Substitutions in a minibinder against a putative pterin-4-alpha-carbinolamine dehydratase

The target, a putative pterin-4-alpha-carbinolamine dehydratase: MTLTELARLHCQSRHGSPPLGSLQAQELLALLPGWNLADGGRALQRRLDFPDFQRTLGFINAVGYIANQQDHHPDLQAAYGFCELTWTTHDTGGLSLNDFICAARCQALIDG

The starting 67-residue minibinder: SSVIIAFQLFQLLFNRYYLIKGDKDMILKLSKKEKGGKRYFEITITFKDKDGDIIEEVFYPFDYSHN

This is the structural model for those sequences.
Amino acid sequence: MTLTELARLHCQSRHGSPPLGSLQAQELLALLPGWNLADGGRALQRRLDFPDFQRTLGFINAVGYIANQQDHHPDLQAAYGFCELTWTTHDTGGLSLNDFICAARCQALIDG
Amino acid sequence: SSVIIAFQLFQLLFNRYYLIKGDKDMILKLSKKEKGGKRYFEITITFKDKDGDIIEEVFYPFDYSHN
């Protein structure tokens, strides 16, 4: 699977599903250079730096659009010139394919 | 959706506090929380006042029930 193929997938309900296995998560993570696992492998995280407040805010807006479209959203930390995204899936107690789909869609914003 | 509104409030607060406080070290967090089976968003704003003390303000845009 490529990053582009991953970014084209759509988030789905993960109610009642177990979290992704460590091997599955590591294989998907390999598609996302610059992203890291956090919280003992239960979260997918990326820090981004921007030259100014306006670009930081613009990125956060675009992430909000993705989160609404996919009905899946991150924890977010931001300050002047940086944003940190943390994707998790509450229903699984860890990661799901949804986290990687959303990270891939965010990566498309970063690369574009 | 509740995600859009939480992000809109986050951005409004980020912009407003940046203009008012002028603190480039200010940090905002948007977090998914759960208490008693109820899921909700929490926004935390951390900044320094003019005396150098760390101030934390907390906002709750509204509840949510999905990931």

The binder's first helix lies across a largely nonpolar target surface that includes F53, I60, V63 and L76, while its first strand pairs with the target's backbone from D75 to A78. Its second strand reaches the target's H73 and D91. Residues named here from 53 upward are the target's, and lower numbers are the binder's.

All structures and binding effects come from computation, not measurement. Each design is made from and compared with the reference, the best design so far.

1. What do F7Y and K24W do to predicted affinity? They lower it. Helix residue F7 rests against I60, V63, G64, P74 and L76, whereas tyrosine keeps only G64, perhaps because its hydroxyl suits this nonpolar patch poorly. In the loop, W24 loses lysine's contact with Y80, so either substitution could be responsible.

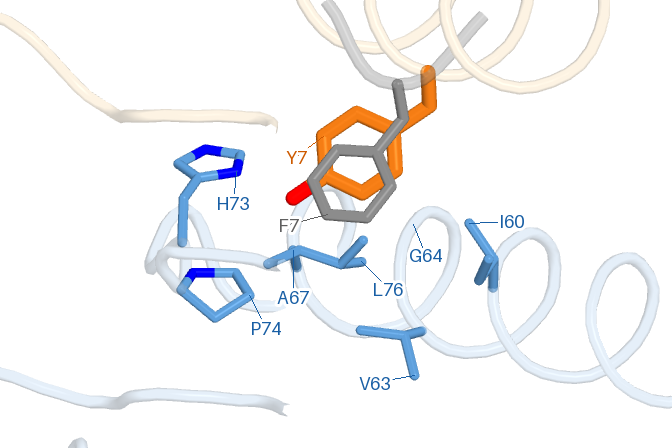
F7Y near target I60, G64 and L76, with the old side chain gray, the new one orange and target residues blue. Here and below, any dashes link polar atoms that lie close in one sampled model; the text goes by what most predictions agree on, which may be fewer bonds.

2. Do Q11A and N15E help or hurt? They help predicted binding, and this design becomes the reference. On the helix, alanine gives up glutamine's hydrogen bond to N61 and most of its packing, while E15 keeps F53 and adds L57. Glutamate's longer chain may cover these nonpolar residues better, though neither substitution is tested alone.

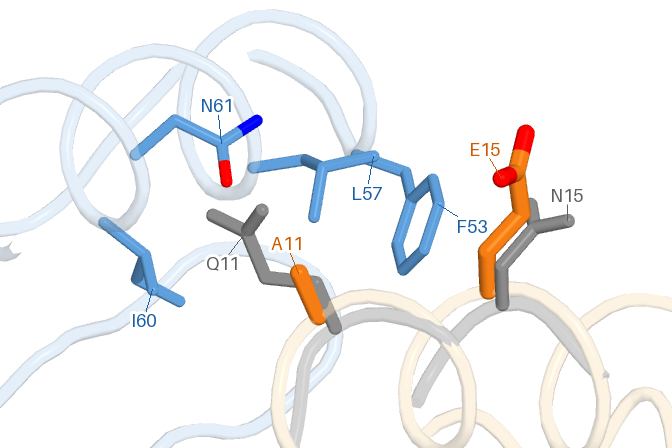
Q11A and N15E beside target F53, L57, I60 and N61.

3. Where does the design with K32G and R39A land? Far below the reference in predicted binding. Glycine still bonds to D75 through its backbone and adds a bond to H90, but loses lysine's packing against H73 and H90. Alanine removes the second strand's salt bridge to D91, and the binder's E34 now sits near that acid, probably adding repulsion.

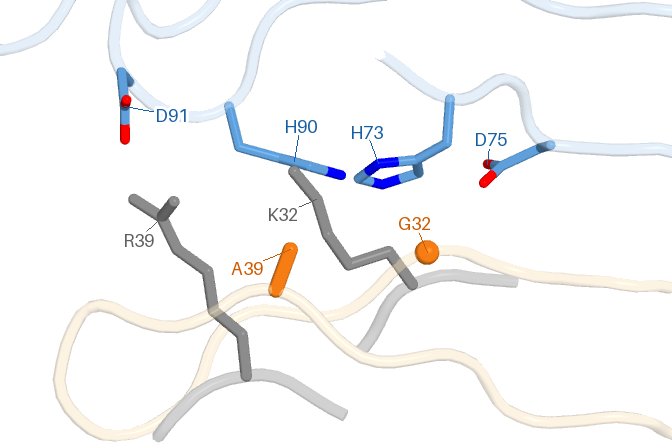
K32G and R39A with target H73, D75, H90 and D91.

4. With A11L and E15Q, does the binder hold on as well as before? Yes, about as well in the prediction, so the reference stays. L11 adds helix packing against I60 and N61, though contacts near the binder's N-terminus are lost. Q15 touches F53 and L57 as glutamate does, suggesting that length matters more than charge there.

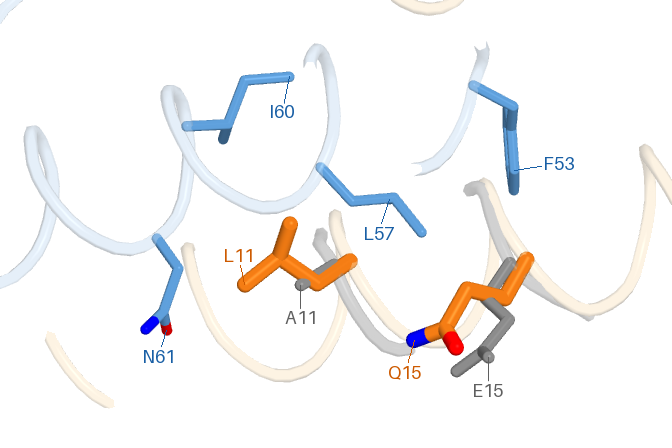
A11L and E15Q beside target F53, L57, I60 and N61.

5. Is F14A with L30F an upgrade? No, more of a predicted sidegrade, and it is not kept. Helix residue F14 spans F53, T56, I60, A78 and A79, while alanine reaches only F53. F30 preserves the strand's backbone bond to L76. New packing of binder L28 against F53 may compensate, but the contacts do not fully explain this tolerance.

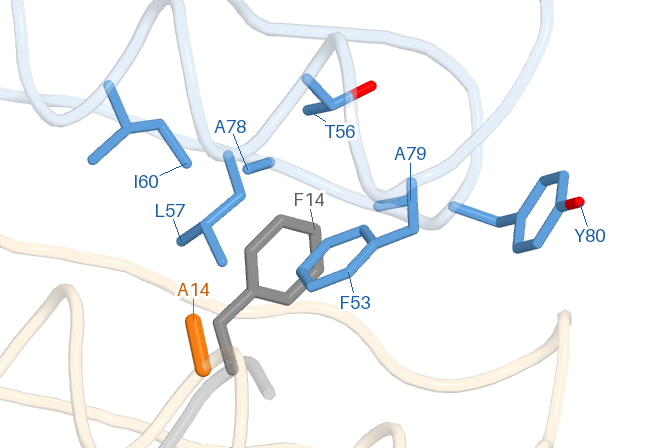
F14A among target F53, T56, I60, A78 and A79.

6. What do V3I and I27A do to affinity? Nothing meaningful in the model, and the reference stands. The larger I3, early in the helix, adds D71 to valine's contacts with A67, N68 and H73. On the strand, A27 loses isoleucine's packing against Q77, so a gain and a loss may cancel.

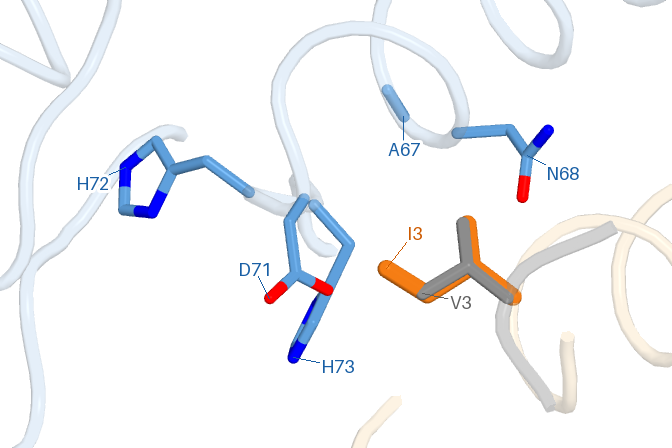
V3I beside target A67, N68, D71 and H73.

7. Does V3I with K29R help or hurt? It helps computed binding, giving a new reference. I3 again reaches D71, and strand residue R29 keeps lysine's packing against Q77 while adding a hydrogen bond, for which arginine is well equipped. Compared with design 6, the benefit could come from arginine, from retaining I27, or from both.

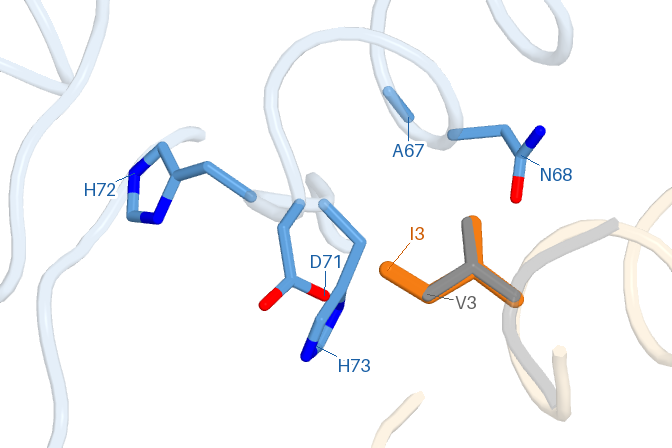
V3I with target A67, N68, D71, H72 and H73.

8. Where do M26W and F41Y place the binder? Below the reference, by prediction. In the loop, tryptophan packs against A79 and Y80, which methionine only grazes. However, Y41 largely loses the second strand's contact with H73, and I3 loses A67, N68 and D71. These losses appear to outweigh the added packing.

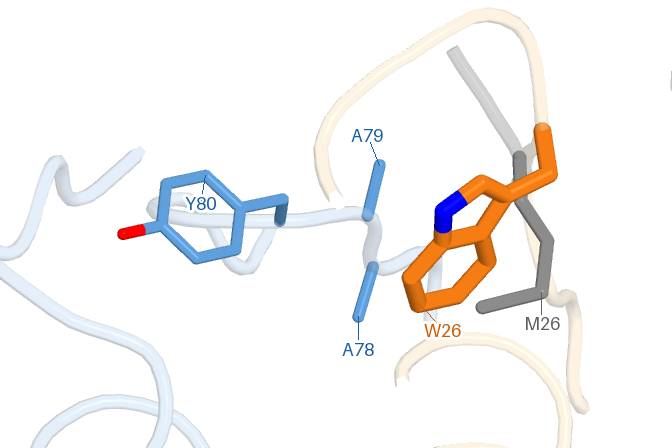
M26W near target A78, A79 and Y80.

9. Does the binder hold on as well with F7L and F10Y? No, its predicted grip is weaker. L7 trades phenylalanine's broad contact with V63, G64, P74 and L76 for I60. Y10 leaves I60 and L76 and only brushes A78. Flat, wholly nonpolar rings seem to suit this stretch of the helix better.

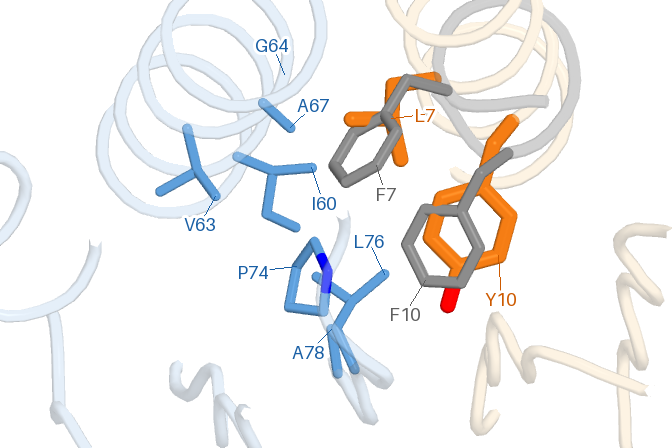
F7L and F10Y among target I60, V63, P74, L76 and A78.

10. Is L30M with F41A an upgrade? No, a predicted downgrade. Methionine keeps leucine's backbone bond and packing with L76 and adds P74. Alanine, however, cannot replace the F41 ring against H73, and the binder shifts on the target. The missing ring is a plausible cause, though it is not isolated.

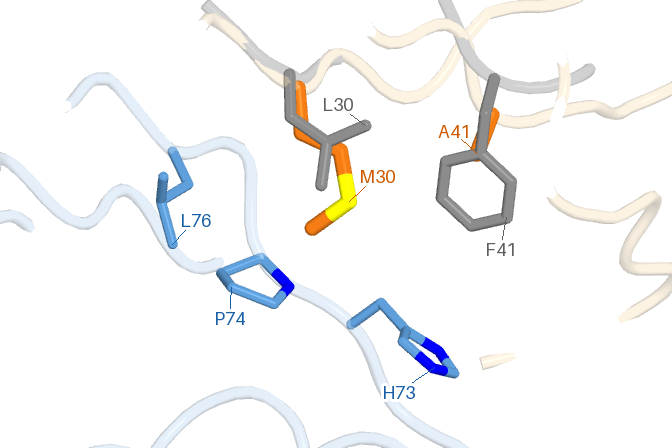
L30M and F41A with target H73, P74 and L76.

11. What do L30A and F41S do to modelled affinity? They lower it sharply. A30 retains the backbone bond to L76 but no longer packs against it, and the small, polar S41 loses H73. Stripping nonpolar bulk from both strands may explain why the drop exceeds that of design 10.

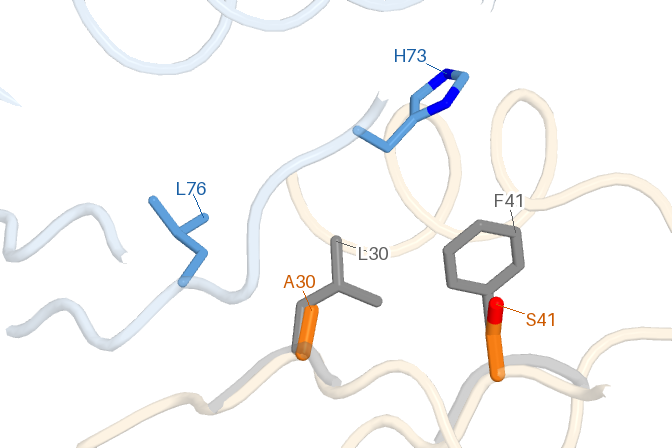
L30A and F41S beside target H73 and L76.

12. Do K24M and S31D help or hurt? They hurt predicted binding. M24 loses the loop's contact with Y80. On the strand, aspartate replaces a serine that scarcely meets D75, bringing negative charges together where they probably repel. The binder also shifts position.

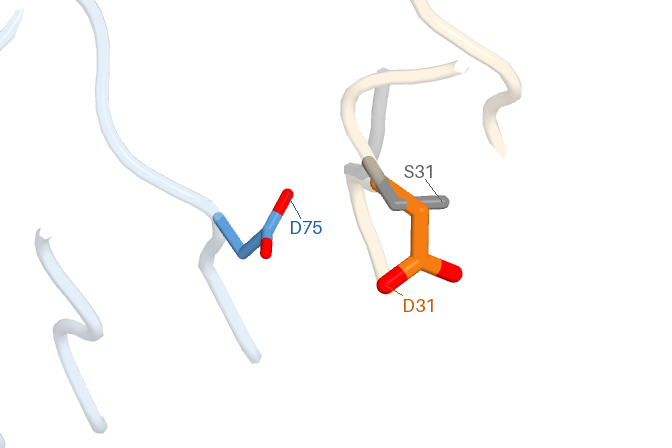
S31D next to target D75.

13. Where does the design with I4L and Y18F land? On par with the reference in the prediction, and it is not adopted. Both helix positions keep their partners, L4 against N68 and F18 against F53 and Y80. The tyrosine hydroxyl therefore seems dispensable.

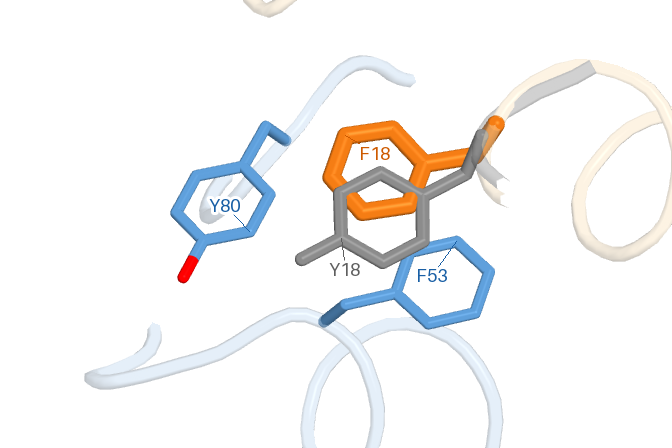
Y18F with target F53 and Y80.

14. With Y18F and L30F, does the binder hold on as well? No, it is predicted to hold less well. F18 keeps its partners and adds A79, while F30 keeps the backbone bond to L76 but loses the packing. Design 13 tolerates Y18F, which points toward L30F, yet design 5 tolerates L30F, so any cost seems to depend on its surroundings.

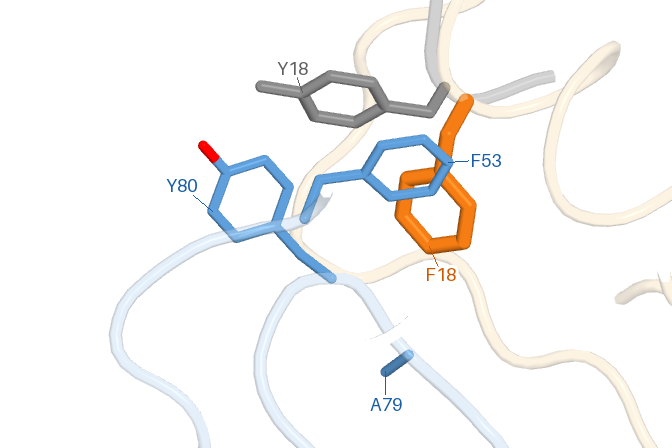
Y18F near target F53, A79 and Y80.

15. Is I3V with E15N an upgrade? No, restoring these starting residues is a computed downgrade. V3 keeps H73 but loses A67, N68 and D71, and N15 keeps F53 but loses L57. Both losses fit the idea that these helix positions benefit from extra reach.

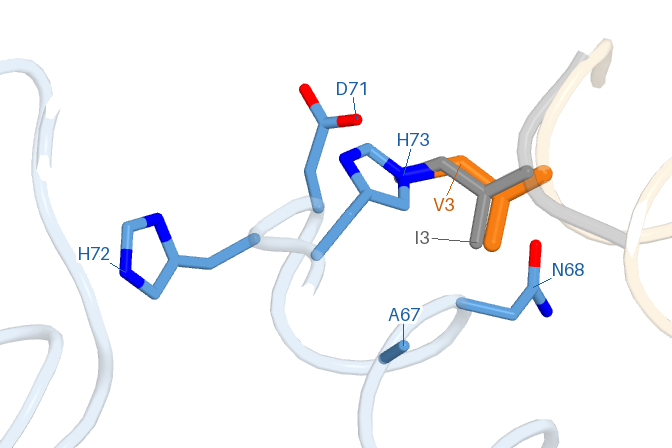
I3V beside target A67, N68, D71 and H73.

16. What do A11Q and E15L do to expected affinity? They lower it. Q11 regains its hydrogen bond to N61, but L15 touches F53 without reaching L57, and I3 loses most of its contacts. Together with design 2, this suggests that the N61 bond counts for little beside packing along the helix.

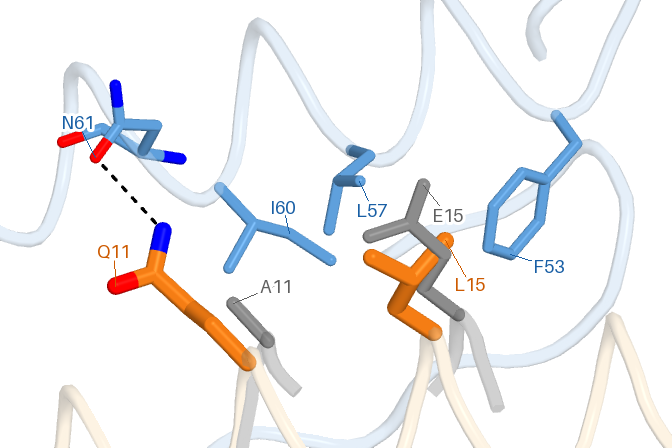
A11Q and E15L with target F53, L57, I60 and N61.

The best overall is design 7, which carries V3I, Q11A, N15E and K29R and is predicted to bind better than the start, with a confidently modelled interface: SSIIIAFQLFALLFERYYLIKGDKDMILRLSKKEKGGKRYFEITITFKDKDGDIIEEVFYPFDYSHN

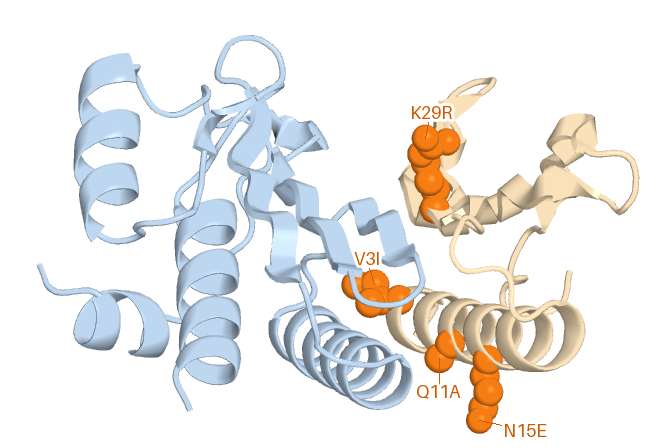
The final complex, with the target pale blue, the binder pale orange and side chains that differ from the start as orange spheres.

What does this target want from a binder? Because the substitutions come in pairs, single-position preferences are inferences. On the binder's helix, the predictions favor phenylalanines at 7 and 10 over the nonpolar patch, isoleucine at 3, and a long polar side chain at 15 alongside alanine or leucine at 11. Position 18 accepts either ring tried, and 14 can shrink, at least alongside L30F.

On the strands, they favor backbone pairing through L28 and L30, leucine's packing against L76, I27 and R29 against Q77, K32 and F41 against H73, and R39 opposite D91. They disfavor designs that put tyrosine at 7, 10 or 41, strip the side chains at 32 and 39, shrink 41, lose the contact between K24 and Y80, or place an acid beside the target's D75.